Designing a minibinder against a DUF892 family protein

A histidine sits between two leucines where a helix gives way to a loop in the target, a DUF892 family protein from Pseudomonadota. An 81-residue minibinder faces this site with two helices. All structures here are computer models, and every binding outcome is predicted from them rather than measured.

Target sequence: MLTLQELFQGTLRDIYYAETTIIKGLTKMTRKAASEQLAAALQARLDISESHVERLEKIFEVIGAPTKSKKCEAIHGIVDESEKIMKKAKDRMVRDAAMLASAQGIAHYEISRYGTLRAWAEQLHLPVAAQLLDEAVHEAKEFDSKLSALALAEINVNAEKSESEDENVDTESRSGSAPRVKKTKPAPNEGLANE

Starting binder sequence: DRFRAFFGEIDTEEQERAASNLRMNMAQLLILAKLLKASGGRDRKARAQFDEAMAHVREQASKYFGPDTADNIAAYFERLL

Folding the sequences together gives this model.
Amino acid sequence: MLTLQELFQGTLRDIYYAETTIIKGLTKMTRKAASEQLAAALQARLDISESHVERLEKIFEVIGAPTKSKKCEAIHGIVDESEKIMKKAKDRMVRDAAMLASAQGIAHYEISRYGTLRAWAEQLHLPVAAQLLDEAVHEAKEFDSKLSALALAEINVNAEKSESEDENVDTESRSGSAPRVKKTKPAPNEGLANE
Amino acid sequence: DRFRAFFGEIDTEEQERAASNLRMNMAQLLILAKLLKASGGRDRKARAQFDEAMAHVREQASKYFGPDTADNIAAYFERLL
Repeated sequence: MLTLQELFQGTLRDIYYAETTIIKGLTKMTRKAASEQLAAALQARLDISESHVERLEKIFEVIGAPTKSKKCEAIHGIVDESEKIMKKAKDRMVRDAAMLASAQGIAHYEISRYGTLRAWAEQLHLPVAAQLLDEAVHEAKEFDSKLSALALAEINVNAEKSESEDENVDTESRSGSAPRVKKTKPAPNEGLANE
Repeated sequence: DRFRAFFGEIDTEEQERAASNLRMNMAQLLILAKLLKASGGRDRKARAQFDEAMAHVREQASKYFGPDTADNIAAYFERLL
């Protein structure tokens, strides 16, 4: 019969495995990001990846358990879906929006798993493990918050504008040979809003 | 396994589960005792965590294995301070 202790250790092994998959996923995203601010946010998360792995190894030590990993199907699903969506997004600004959403999926996987492990550590009376897990929760929440701010300020706005520009280019190309009897065309600066 | 020896012969599945949980708690007590010794007892956070974990271990060990077992475990970790 699966006990809470066994569930705790098993989930700890899952997230330990997942950190290597997360590093690989974030590395690919960072190399493909078109936005400098998005690339910097992803690189900042990668720069602390070793400390995330070291924290998990410390947690295994403080609970007296061997450091082991166990394949996590959930993180593979998140990363695989991310790669499929990014492959479909040919526009680099739309791809950045998909990339950012995928990175938030990774952050929320971490918030969920570390937060659950923290609560179980508290129930199991493992205060040192609970404190280490709490630190991991806060770091994952900070990463998520940074990505949300970038989405609202830059990434999603630019992805929408790029779609509008593609539609206007196609429309203008189709009608470009016809004589112009119509009213004046908007100035180029106003064309994005109306073109 | 030094922590396993504290429980003697385990006769019930209930005692086996309790011993398994207690060994995890005792692994943390070992870490906390080392932190307290290294700080000369001045690490207030480690002190609070040690006291909380020790109270839990004493209660559970006494409940499932008797007060002598709880006292032996407590004495062991207090000697490390």

The histidine is the target's His125, in a stretch running from Leu124 to Gln131. The site also takes in the target's Val62 to Gly64 and its N-terminal region around Gln5. Every change is made in the binder, and each candidate is compared with the best design so far.

1. The first candidate combines Asn25His and Ala53Phe. Asn25, on helix 1, hydrogen-bonds to the target backbone at Leu124 and His125, while Ala53, on helix 2, only grazes the target's Pro127. The predicted verdict on the pair is greatly reduced binding. No reliable bound arrangement emerges. Either ring could crowd the loop, but their effects cannot be separated, and both are discarded.

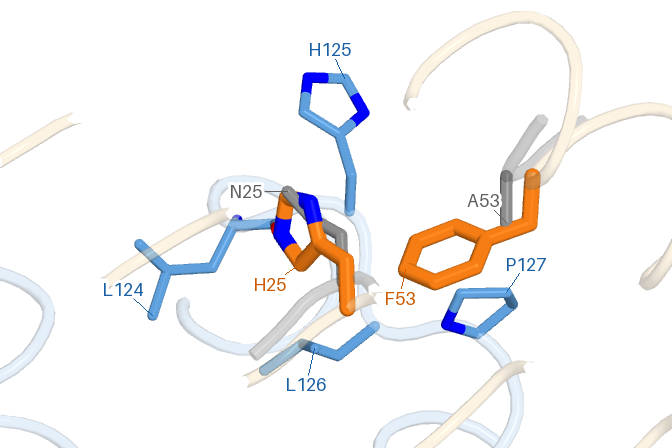
Asn25His and Ala53Phe beside target residues Leu124 to Pro127, with old side chains gray, new ones orange and the target's residues blue. In every panel, a dashed line is a polar contact in that particular model; the description keeps to bonds found in a majority of the models.

2. Gln49Val changes a helix 2 residue that rests against the target's Pro127. If it is made, the binder is expected to bind worse. Valine still touches Pro127, so the contacts do not explain the loss, though its branched side chain may suit the helix less well. Gln49 stays.

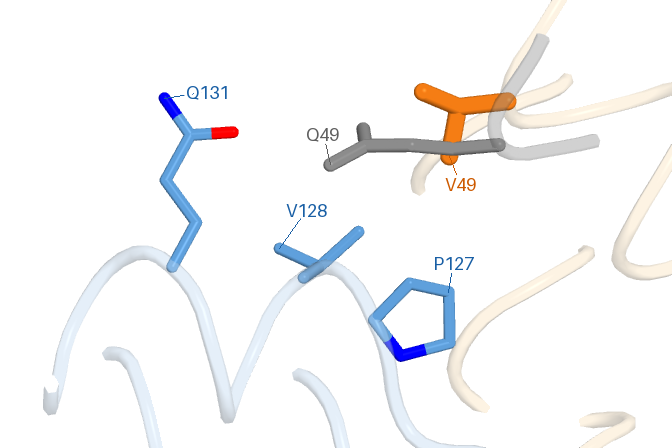
Gln49Val near the target's Pro127, Val128 and Gln131.

3. Ala27His enlarges a helix 1 residue that lies against the target's Ile63. Predicted binding goes up. Histidine touches both Ile63 and Gly64, and the binder's Met24 reaches the target's Leu124, although hydrogen bonds from Ser20 to the target's Gln5 and from Gln28 to its Ala129 are lost. The ring probably covers surface that alanine cannot reach. His27 is carried forward.

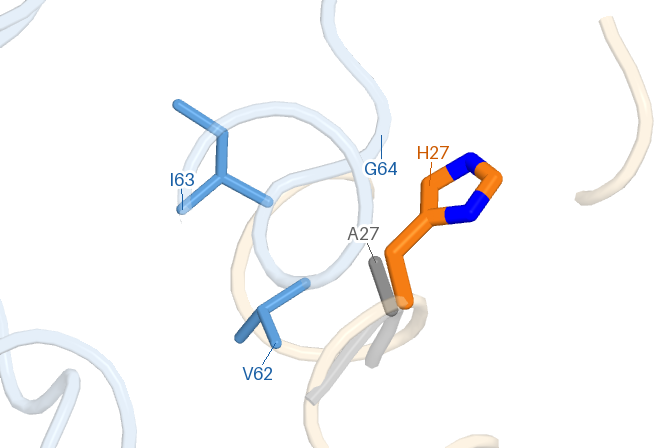
Ala27His beside the target's Val62, Ile63 and Gly64.

4. Gln28Val alters the middle of the helix 1 face. Gln28 packs against the target's Val62, Leu126, Pro127 and Val128 and hydrogen-bonds to its backbone at Val62, His125 and Val128. The substitution sharply reduces predicted affinity, leaving no dependable model of the complex. Valine probably lacks both the reach and the amide needed to engage the loop. Gln28 stays.

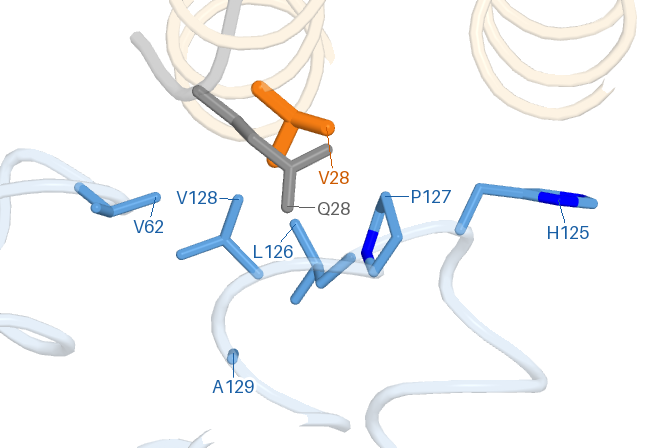
Gln28Val among the target's Val62 and His125 to Ala129.

5. Asn25Ile puts a hydrocarbon in place of the amide that bonds to the target backbone at Leu124 and His125. The variant shows essentially unchanged binding in the model. Isoleucine lies against His125, and the binder's Arg17 and Met24 pick up the target's Thr3 and Phe8, while a few other contacts lapse. New packing seems to offset the lost hydrogen bonds. The change is not adopted.

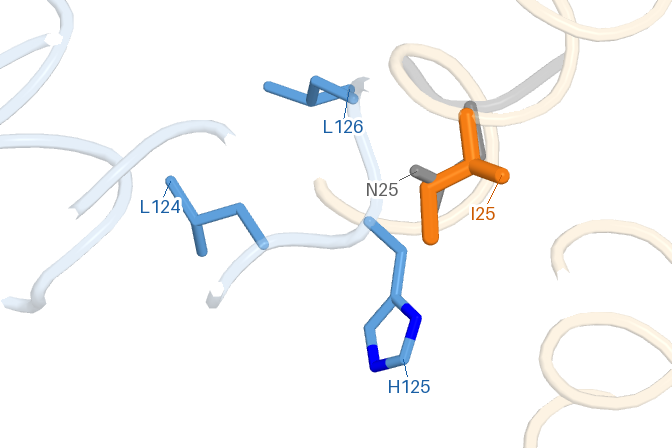
Asn25Ile beside the target's Leu124, His125 and Leu126.

6. Asn21Leu changes a helix 1 residue that hydrogen-bonds through its own backbone to the target's Gln5. This variant gains predicted affinity. Leucine keeps that bond and adds packing against Gln5 and Leu124. The binder's Ser20 also regains its backbone bond to Gln5, and Met24 trades the target's Leu124 for Gln9. A nonpolar side chain likely helps by bridging these two parts of the site. Leu21 is carried forward.

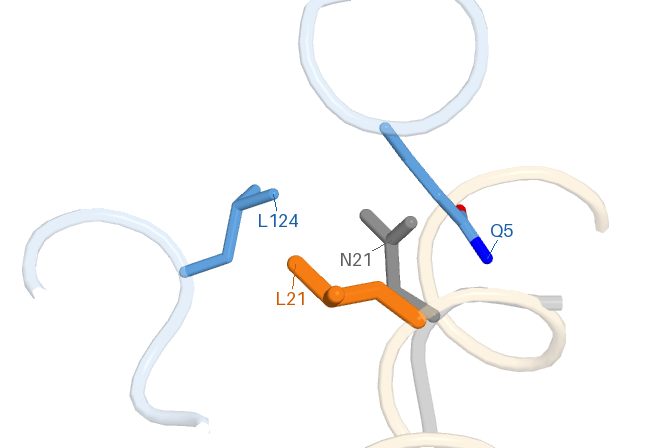
Asn21Leu with the target's Gln5 and Leu124.

7. Ser20Arg is paired with Asn25Gln. Ser20 bonds to the target's Gln5 through both backbone and side chain, and Asn25 bonds to the target backbone at Leu124 and His125. The computed verdict is reduced binding. Arg20 forms a salt bridge with the target's Glu6 but gives up the side-chain bond to Gln5. Gln25 keeps the Leu124 bond and packs against His125. An exposed salt bridge may be poor compensation for the lost bonds, though neither change is tested alone. Both are set aside.

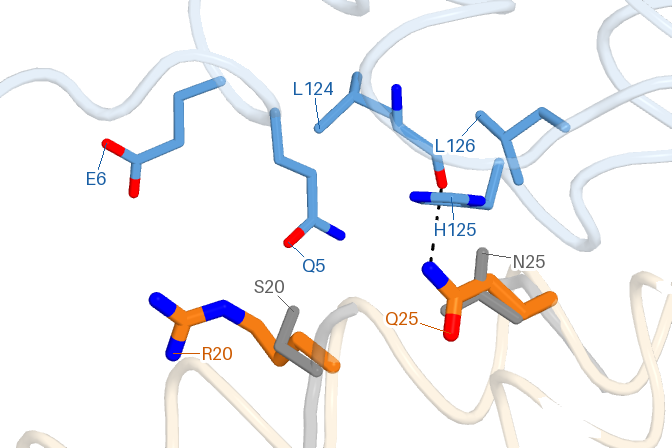
Ser20Arg and Asn25Gln near the target's Gln5, Glu6 and Leu124 to Leu126.

8. Asn25Gln is now paired with Ile31Ala. Asn25 has the same backbone partners as before, and Ile31, on helix 1, touches the target's Val62 and Val128. If both changes are made, the binder is predicted to bind better. Gln25 bonds to the Leu124 backbone and packs against His125 and Leu126, while Ala31 still touches both valines. The longer amide and the smaller neighbor of the valines may let the helix sit more snugly, but the credit cannot be divided. Both are carried forward.

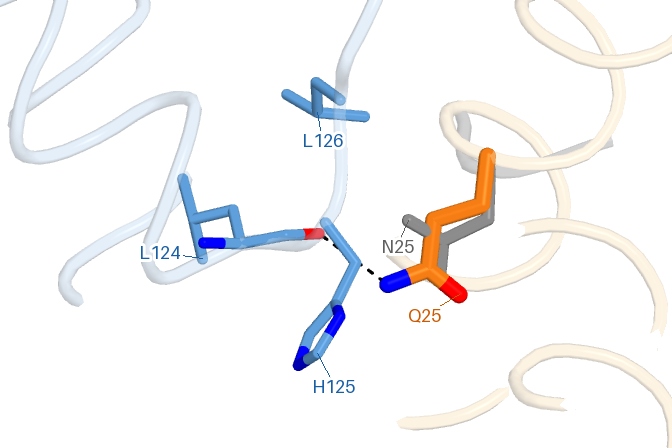
Asn25Gln beside the target's Leu124, His125 and Leu126.

9. Ala53Lys lengthens a helix 2 residue that has no lasting contact with the target. Modeled binding goes down. Lysine hydrogen-bonds to the target's His125 and lies against it and Pro127, so the contacts alone would suggest a gain. Confining a flexible, charged side chain here may cost more than it returns. Ala53 stays.

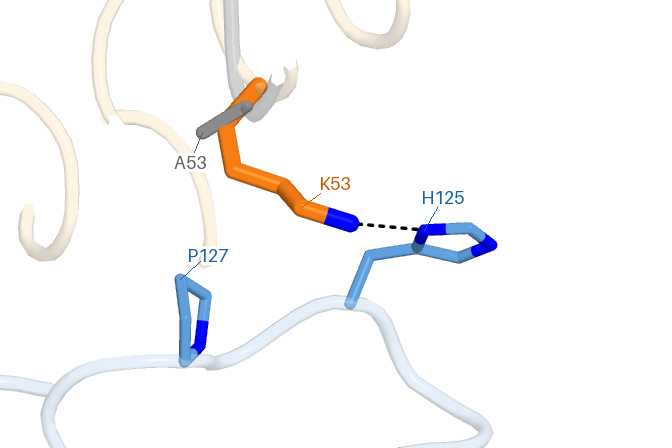
Ala53Lys near the target's His125 and Pro127.

10. His27Val and Gln28Trp change adjacent residues. His27 covers the target's Ile63 and Gly64. Gln28 now bonds to the target backbone at Val62, Val128 and Ala129 and packs along Leu126 to Val128. The double substitution greatly reduces computed affinity, and the model finds no convincing placement for the binder. Tryptophan is probably too bulky to stand in for glutamine, and losing the histidine may contribute. Neither is kept.

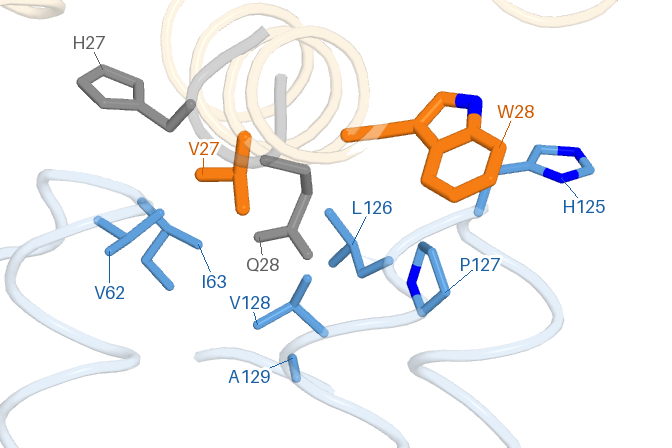
His27Val and Gln28Trp with the target's Val62, Ile63 and His125 to Ala129.

11. Gln28Phe is combined with His56Ala. Gln28 links the target's Val62 to the stretch from Leu126 to Ala129, and His56, on helix 2, leans on the target's His125. The variant shows far poorer predicted binding, with no trustworthy bound structure. Phenylalanine cannot supply the amide's hydrogen bonds, which is a plausible cause, but the missing histidine may matter too. Both are dropped.

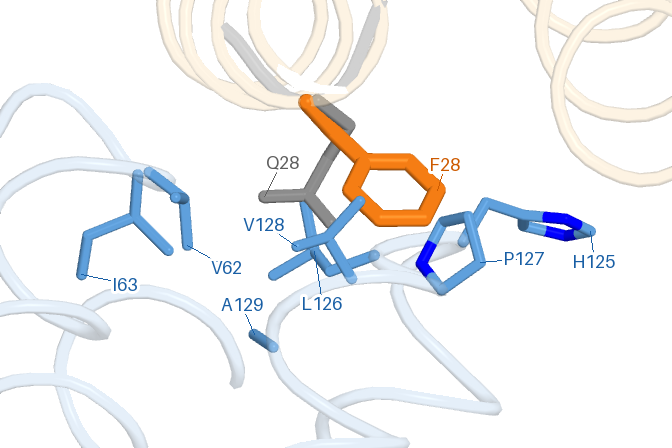
Gln28Phe, overlaid on the earlier design's pose, with the target's Val62, Ile63 and His125 to Ala129.

12. Lys45Arg exchanges one positive side chain for another on helix 2, where lysine hydrogen-bonds to the target's Gln131. The variant roughly keeps its predicted affinity. Arginine rests against Gln131 without the hydrogen bond, which suggests that this bond contributes little. Lys45 stays.

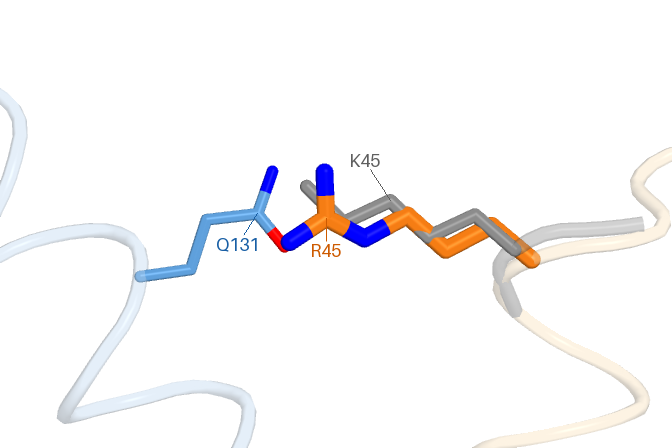
Lys45Arg beside the target's Gln131.

13. Leu21Asn restores a starting residue, and Gln28Ile accompanies it. Leu21 packs against the target's Gln5 and Leu124, while Gln28 bonds to the target backbone at Val62, Val128 and Ala129. The modeled verdict is greatly reduced binding, and no reliable complex forms in the prediction. Earlier designs dock with Asn21, so the branched, nonpolar Ile28 is the likelier cause. Neither change is retained.

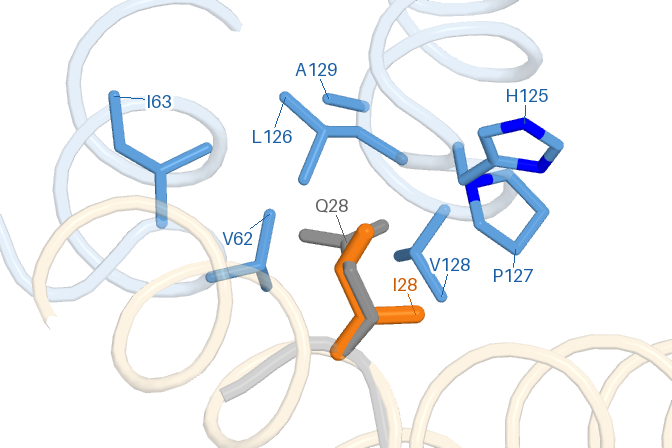
Gln28Ile, overlaid on the earlier design's pose, with the target's Val62, Ile63 and His125 to Ala129.

14. His56Asp replaces the ring that leans on the target's His125 with a short acid. If it is made, the binder is expected to bind worse. Aspartate hydrogen-bonds to His125 but no longer packs against it, and the binder's Leu21 loses its packing on the target's Gln5. Contact with the ring appears to be worth more here than a polar bond. His56 stays.

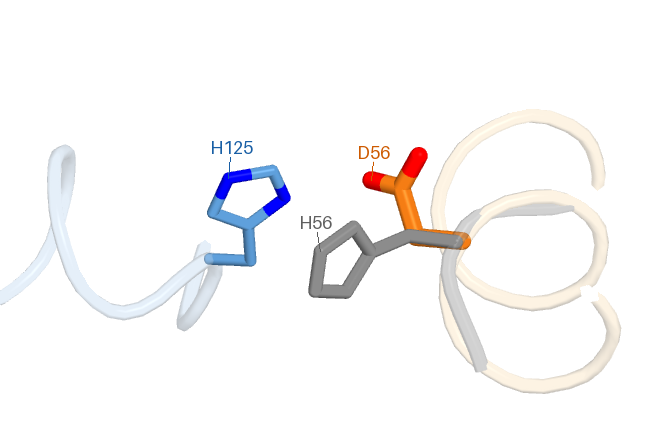
His56Asp beside the target's His125.

15. Ser20Ala is combined with Leu21Asn. Both original residues hydrogen-bond to the target's Gln5, and Leu21 also packs against Gln5 and Leu124. Computed binding goes down. Ala20 and Asn21 only brush the target, and the binder's Met24 loses contact with the target's Gln9. This end of helix 1 seems to loosen, consistent with the earlier advantage of leucine, although the serine's share is unknown. Both changes are rejected.

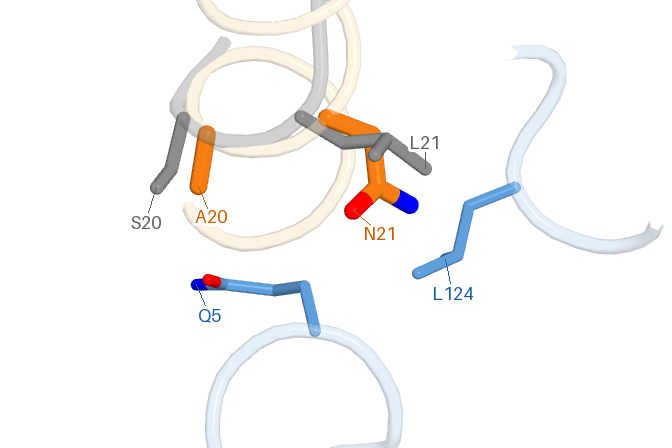
Ser20Ala and Leu21Asn near the target's Gln5 and Leu124.

16. Gln28Arg introduces a long, charged side chain where glutamine packs along the target's Leu126 to Val128 and bonds to the nearby backbone. The substitution severely reduces predicted affinity, and the binder has no well-defined position. Arginine can donate hydrogen bonds, so polarity alone seems insufficient. The site probably needs a neutral amide of this length that can both donate and accept. Gln28 stays.

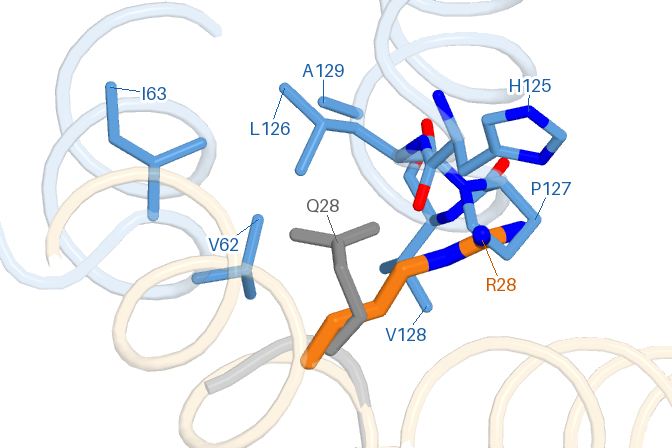
Gln28Arg, overlaid on the earlier design's pose, with the target's Val62, Ile63 and His125 to Ala129.

The best design overall is candidate 8, which carries Asn21Leu, Asn25Gln, Ala27His and Ile31Ala. It is predicted to bind far better than the starting design, and its interface is modeled with confidence.

Final binder sequence: DRFRAFFGEIDTEEQERAASLLRMQMHQLLALAKLLKASGGRDRKARAQFDEAMAHVREQASKYFGPDTADNIAAYFERLL

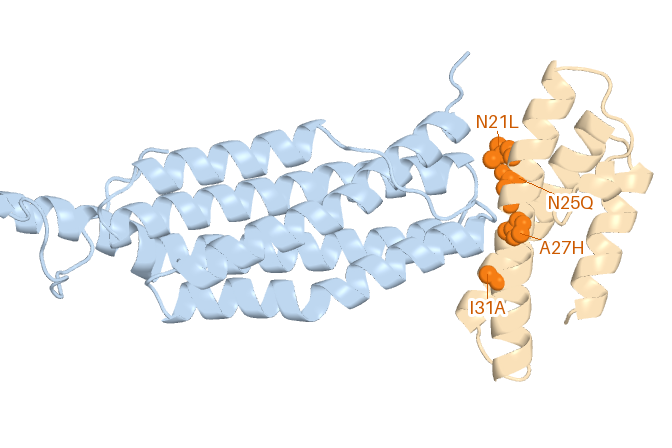
The final complex, with the target pale blue, the binder pale orange and the side chains that differ from the start shown as orange spheres.

Against this target, the predictions favor an interface carried by helix 1 and anchored by Gln28, which bonds to the target backbone at Val62, Val128 and Ala129. Every candidate that replaces it, whether with a branched, aromatic or charged residue, fares far worse. Around that anchor they favor nonpolar Leu21 against the target's Gln5 and Leu124, and the His27 ring over its Ile63 and Gly64. Gln25 along the loop and a small Ala31 against the target's valines are favored as a pair. Ser20 bonds to the target's Gln5, while Met24 and Leu32 supply nonpolar packing, though these two are never varied.

On helix 2, the predictions favor keeping Gln49, a small residue at 53 and His56 against the target's His125, while position 45 accepts lysine or arginine. They discourage adding charged side chains beside His125, even when these form new hydrogen bonds, and above all they discourage disturbing Gln28.